# Reshaping a minibinder against a Photobacterium antitoxin domain

Our target was an antitoxin Xre/MbcA/ParS-like toxin-binding domain-containing protein from Photobacterium, possibly just one domain of it.

Target sequence: MNTEIVIATTLLRRWGIKASEIEQVLAKDDHQLDERINIIVKIHKLVYKKLGNSKAIKAFMAEPNHEAKWNGRQPRLMIASGSIDDLRDVLSFVEPK

The site was mostly helical, with hydrophobic residues such as I7, L11 and V41 among charged ones such as E4, R14 and K45. Facing it was a 63-residue minibinder with three helices.

Starting design: SLTEAEVAKILDDMSDEEFEQFMQDVFKKMKEKLGTDDGKAFASPEIEKIRNEILEKVKKKRQ

This is the structural model for those sequences.
């Protein structure tokens, strides 16, 4: 049984991503599913390390980002887009230099 | 063993603080078992047992 999918779903839900979007991001027949889960969890780890509390994490996920390739999208919208490149871009943004 | 529905309920019943503690407990065990907690192995079968053990402890505390 794959608890990792349930945990990732819980993270996405707590960030304010809708159930229909989560189902698309975490499609069980996607060959990249494990990579997506690992990136989502790593984003959480890094953001929690920086911000230290759940309220601040939710605020980060909802704050529009004006980086050129983000087009003013919130981090949660990048994560929910279905593009693994968008997901990798969020990870790159939160990683230390 | 726990079903997906049971896991979802355990997690959904957590406060934000409890959920963060659960995630930290998983990362701590990952570091102990694999030498790293950077997330790249989170989805692996090797960590599945760790995740289940921690979830069972949470379930027992609530009984």
């Amino acid at each position: 049984m794959n608890t990792e999918i349930v945990i990732a779903t819980t993270l996405l839900r707590r960030w304010g991503i809708k159930a229909s979007e989560i189902e698309q991001v975490l499609a069980k027949d996607d060959h990249q599913l494990d990579e997506r889960i690992n990136i989502i969890v790593k984003i959480h780890k890094l953001v929690y390390k920086k911000l230290g509390n759940s309220k601040a994490i939710k605020a980060f996920m909802a704050e529009p980002n004006h980086e050129a390739k983000w087009n003013g999208r919130q981090p949660r919208l990048m994560i929910a887009s279905g593009s693994i490149d968008d997901l990798r871009d969020v990870l790159s943004f939160v990683e230390p230099k | 063993s726990l079903t997906e529905a049971e896991v979802a309920k355990i997690l959904d019943d957590m406060s934000d603080e409890e959920f963060e503690q659960f995630m930290q407990d998983v990362f701590k065990k990952m570091k102990e078992k694999l030498g790293t907690d950077d997330g790249k192995a989170f989805a692996s079968p090797e960590i599945e047992k760790i995740r289940n053990e921690i979830l069972e402890k949470v379930k027992k505390k609530r009984q």

No affinity was measured, so every structure and outcome here is a prediction. Each mutant was built on the best design so far, the reference, and compared with it. Substitutions always refer to the binder.

## L2->S

We began with L2->S, which was predicted to be harmless. The leucine, in the binder's opening loop, had only grazed target M1, and serine made no lasting contact, so there was probably little to lose. The starting design remained the reference.

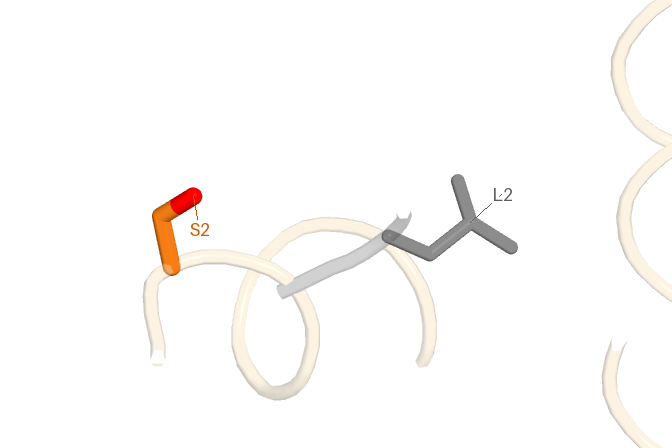
L2->S with the old binder laid onto the new pose, the old side chain gray and the new one orange; target residues, blue in close-ups, are too distant to appear. The close-ups each come from a single predicted structure, whose polar contacts are dashed; the text goes by what most predictions agree on, which may be fewer bonds.

## S15->T

S15->T was predicted to stabilize the complex and became the reference. In the loop after helix 1, serine had scarcely reached target R14, whereas threonine made a backbone hydrogen bond to it. Its branched side chain may have steadied the loop, though the contacts hardly settle this: binder K40 and F42 lost backbone hydrogen bonds to target N38.

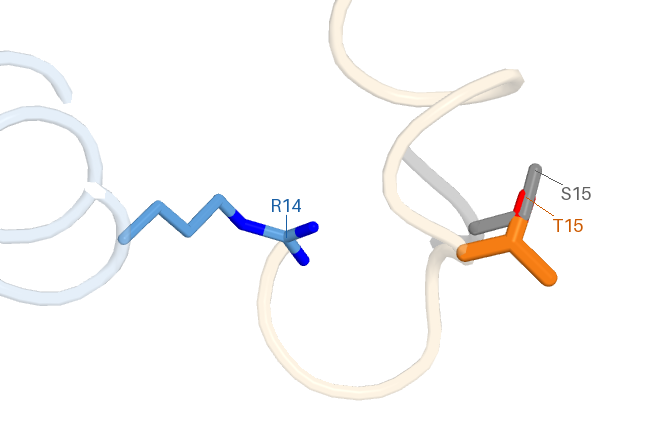
S15->T beside target R14.

## D12->I + M14->L

With D12->I + M14->L, we got a poorer predicted binder, and the reference stood. D12, on helix 1, had formed a salt bridge with target R13, which isoleucine could not replace. Loop position 14 kept its backbone hydrogen bond to target R14, while binder M23 lost touch with target H44. Neither substitution could be blamed individually.

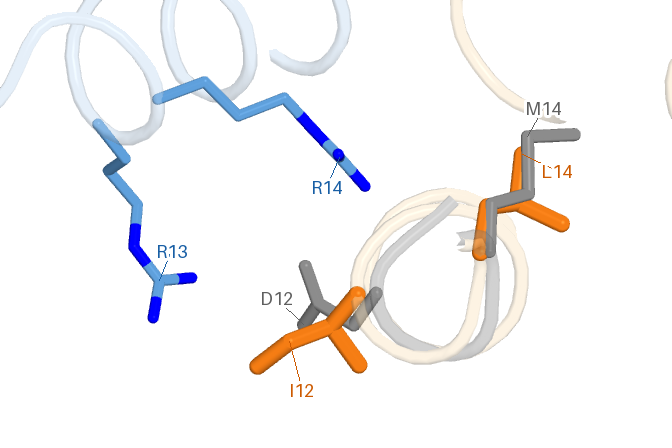
D12->I + M14->L near target R13 and R14.

## D37->P + R51->Q + V58->I

The combination D37->P + R51->Q + V58->I was computed to be favorable and was carried forward. Proline gave up loop residue 37's salt bridge with target K45. On helix 3, glutamine traded arginine's salt bridge with target E4 and hydrogen bond to target T3 for a hydrogen bond to that E4's backbone, and lay against target T3, E4 and I7. Position 58 had no steady contact in either form.

Notice that the design advanced while shedding salt bridges. A stiffer loop or a well-seated glutamine might explain that, but their effects were not separated.

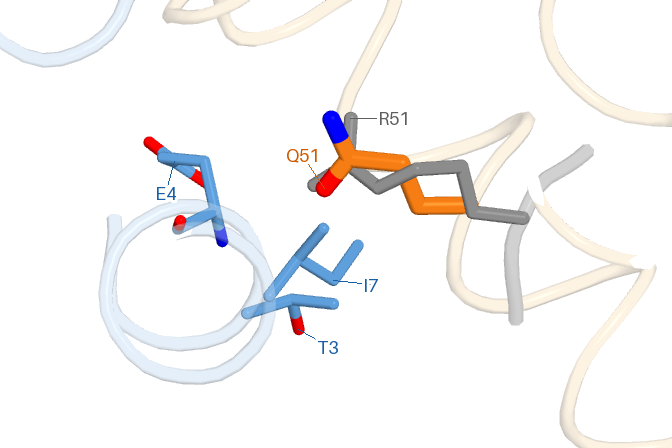
R51->Q with target T3, E4 and I7.

## F27->Y + I47->G

F27->Y + I47->G ranked higher and became the next reference. On helix 2, phenylalanine had rested against target V41 and K45. Tyrosine kept those contacts, reached target H44, and hydrogen-bonded to both H44 and the V41 backbone. Its hydroxyl plausibly suited this partly polar patch. Position 47, on helix 3, made no steady target contact either way, although glycine could have contributed indirectly.

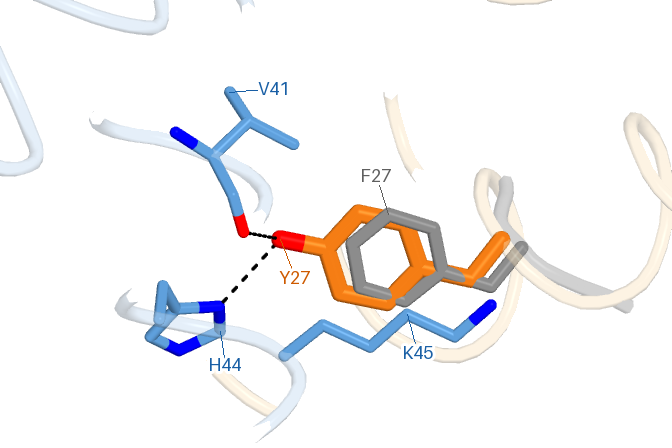
F27->Y among target V41, H44 and K45.

## F19->Y + E48->K + N52->E

F19->Y + E48->K + N52->E was predicted to leave stability about unchanged and was not kept. On helix 2, Y19 preserved the ring's packing with target T10, L11 and R14 and added hydrogen bonds to the target's I7 and L11 backbone. On helix 3, K48 removed a like-charge pairing with target E4 and moved its hydrogen bond from the backbone of target T3 to that of M1. E52, like asparagine, hydrogen-bonded to target T3. Extra hydrogen bonds brought no net gain, perhaps because polar groups must shed water to form them.

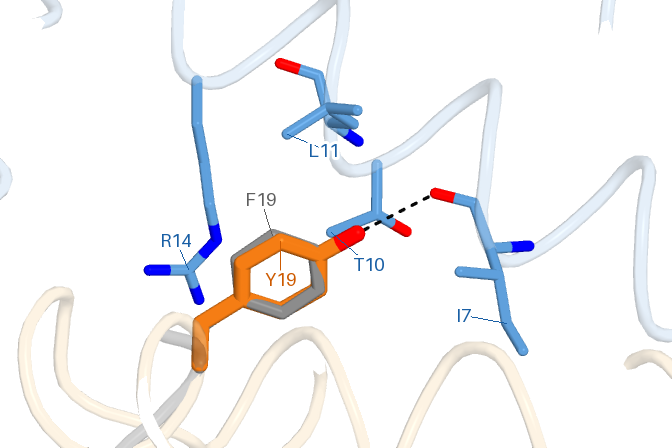
F19->Y with target I7, T10, L11 and R14.

## D12->S + G39->E

The ranking hardly moved for D12->S + G39->E, so the reference stayed. Serine dropped the salt bridge with target R13. Loop residue 39, previously without a steady partner, now leaned on target K42 and K45 and formed a salt bridge with K45, while binder D38 lost its bridge to target K42. These changes may have cancelled, or each may have mattered little.

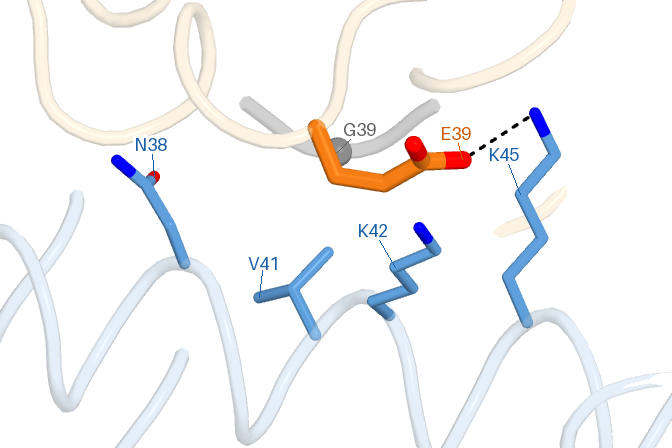
G39->E near target N38, V41, K42 and K45.

## D12->W

On its own, D12->W was predicted to be harmless and was not retained. Tryptophan lay against target R13 in place of the salt bridge, and binder T15 again lost its hydrogen bond to target R14, as in the previous mutant. Apparently neither bond was essential, which made the missing salt bridge a weak explanation for D12->I + M14->L.

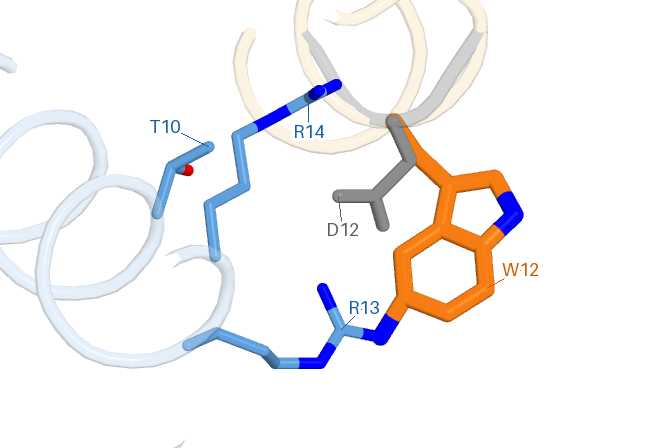
D12->W beside target T10, R13 and R14.

## F19->Q + F42->L + E48->H

F19->Q + F42->L + E48->H was predicted to destabilize the complex severely and was discarded. Glutamine at 19 lost contact with target L11. In the loop, leucine at 42 still met target E4 and I7 but no longer reached I37 or V41. H48 hydrogen-bonded to target E4 instead of T3, and binder Y27 lost its bond to the target's V41 backbone. Removing both aromatic rings probably left hydrophobic surface poorly covered, though no substitution was isolated.

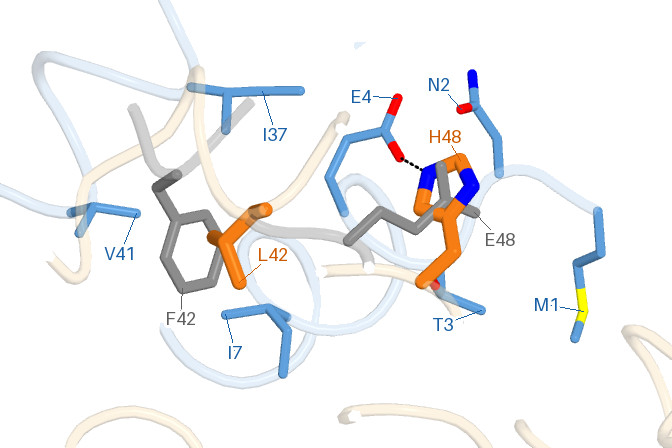
F42->L + E48->H with target M1, N2, T3, E4, I7, I37 and V41.

## F22->Y

F22->Y was computed to be neutral, leaving the reference in place. Either ring at this helix 2 position sat against target I7, and the added hydroxyl found no target partner. The ring presumably supplied what mattered.

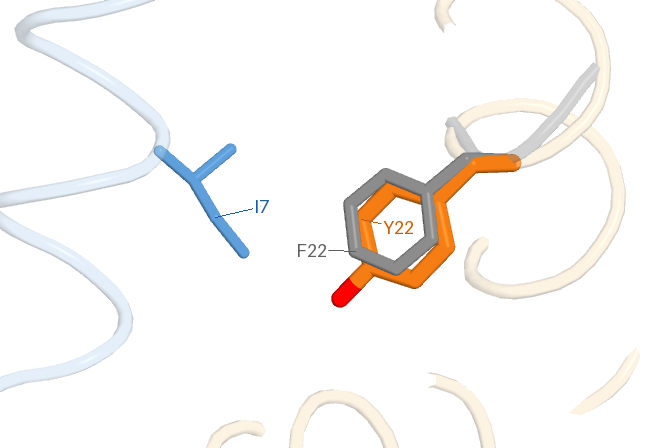
F22->Y against target I7.

## D12->E + K40->L + A41->Q

We next saw D12->E + K40->L + A41->Q, a comparable predicted binder that was not adopted. Despite keeping the charge, glutamate lost the salt bridge with target R13. In the loop, L40 gained a backbone hydrogen bond to target N38, which needs no particular side chain, and residue 41 still only brushed N38. These positions seemed peripheral.

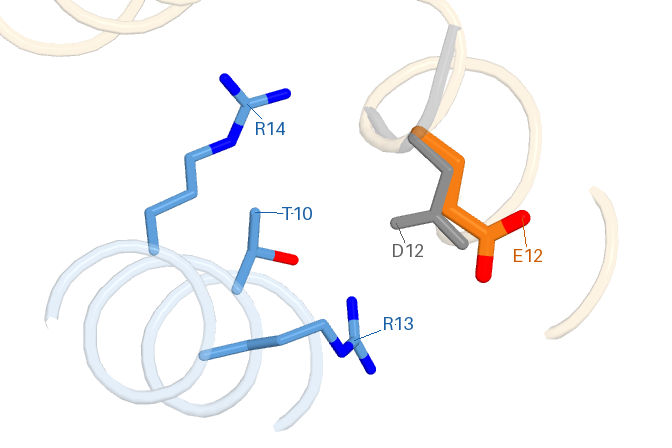
D12->E near target T10, R13 and R14.

## A8->N

A8->N ranked level with the reference, which stayed. Both side chains on helix 1 merely skimmed target V6, and binder V7 lost contact with target T3. Position 8 was probably too far toward the rim to matter.

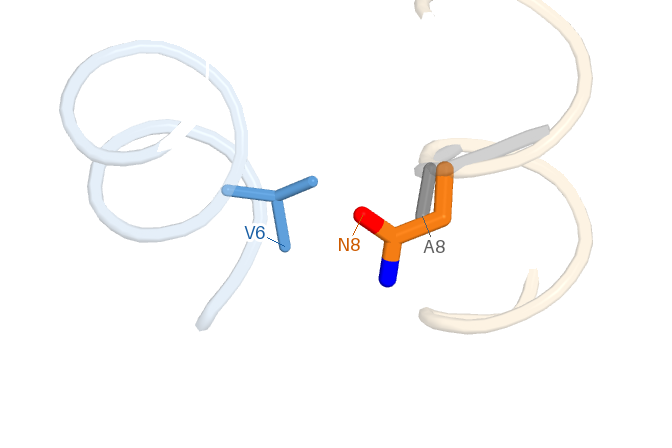
A8->N beside target V6.

## E48->K

Taken alone, E48->K was predicted to be neither helpful nor harmful and was set aside. Lysine turned the like-charge pairing with target E4 into a salt bridge but surrendered glutamate's packing and hydrogen bond with target T3. Repairing a charge mismatch earned nothing, possibly because the exchange was even.

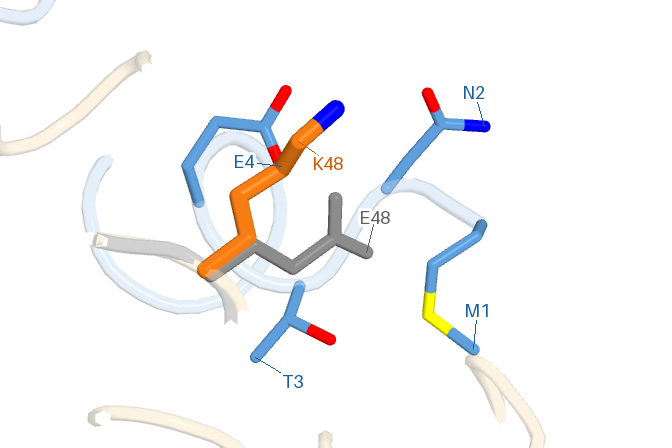
E48->K with target M1, N2, T3 and E4.

## E4->T + V7->I + Q21->K

For E4->T + V7->I + Q21->K, predicted stability was essentially unchanged, and the reference held. On helix 1, threonine abandoned a salt bridge with target K28 and most of the contact with target M1 and V6. Isoleucine met target T3 and V6 just as valine had, and position 21 on helix 2 stayed off the interface. Another salt bridge appeared dispensable.

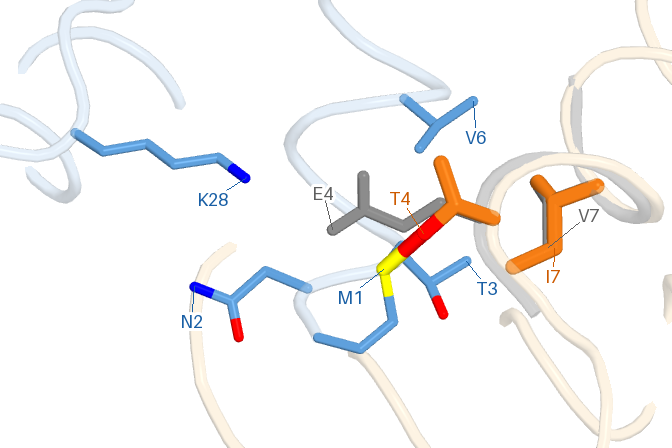
E4->T + V7->I near target M1, N2, T3, V6 and K28.

## E20->Q + N52->I + L55->R

E20->Q + N52->I + L55->R ranked far lower and was dropped. On helix 2, Q20 kept a hydrogen bond to target H44 and gained one to target S54, but lacked glutamate's charge. On helix 3, isoleucine lost asparagine's hydrogen bond and packing with target T3. Residue 55, formerly almost out of reach, now hydrogen-bonded to that T3 and touched target M1.

Binder V7 and L11 also lost contact with target T3 and V6, respectively. Helix 1 may have been unseated, but the contacts did not single out a cause.

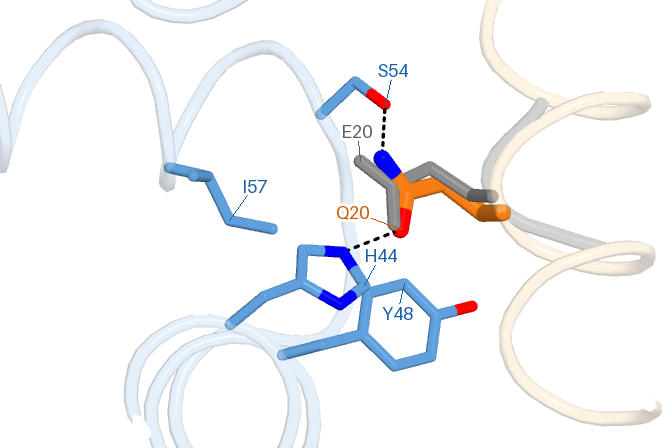
E20->Q with target H44, Y48, S54 and I57.

## T15->S + Y27->R

T15->S + Y27->R was computed to be neutral and was not taken up. This time serine kept the backbone hydrogen bond to target R14, so that bond did not require threonine. Arginine reproduced tyrosine's hydrogen bonds to target H44 and the V41 backbone, though it packed only against target K45. Reach and hydrogen bonding may have counted for more than aromaticity here.

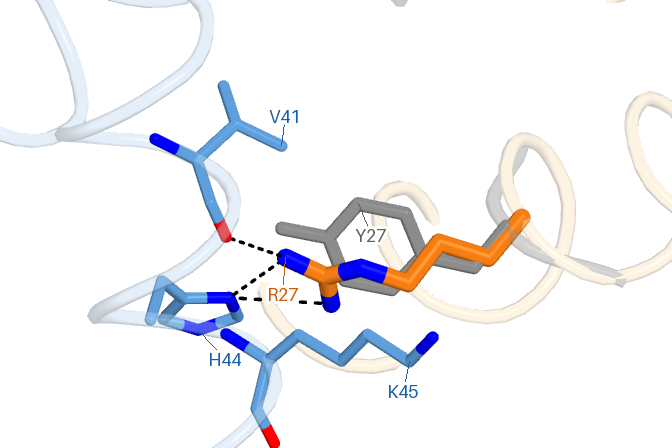
Y27->R among target V41, H44 and K45.

## The final design and what the target wants

The best design carried S15->T + F27->Y + D37->P + I47->G + R51->Q + V58->I. It was a far better predicted binder than the starting design, with a confidently modelled interface.

Final design: SLTEAEVAKILDDMTDEEFEQFMQDVYKKMKEKLGTPDGKAFASPEGEKIQNEILEKIKKKRQ

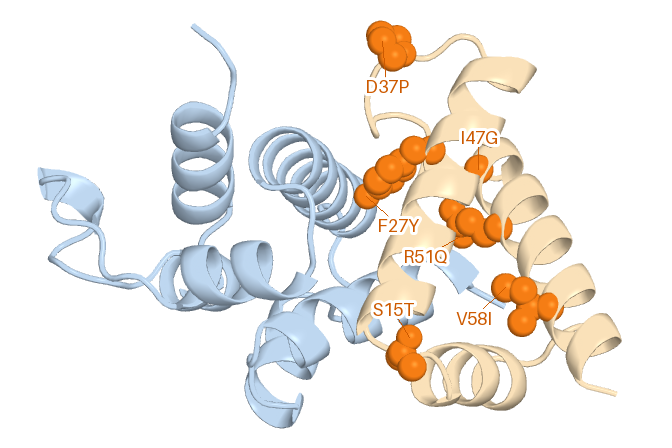
The final complex, with the target pale blue, the binder pale orange and the side chains that differ from the start as orange spheres.

So what do the predictions favor? First, hydrophobic cover for target V6, I7, L11, I37 and V41, supplied by binder V7, L11, F19, F22, M23 and F42. Tyrosine was tolerated at 19 and 22, but removing the rings at 19 and 42 together is best avoided.

Second, they favor polar groups around that core: at binder 27, a long hydrogen-bond donor reaching target H44 and the V41 backbone, and near target T3 and E4, glutamine at 51 and a polar residue at 52. Threonine at 15 helped when introduced, although serine later served alongside R27. Binder E20 and N52 are safer kept, since replacing them together with L55 was predicted to be very harmful, and D12->I + M14->L also warrants caution.

Finally, the predictions give little reason to chase peripheral salt bridges. Those from binder positions 4, 12, 39 and 48 came or went without a net change, while the bridges from binder D16 to target R14 and K58 were never tested by substitution.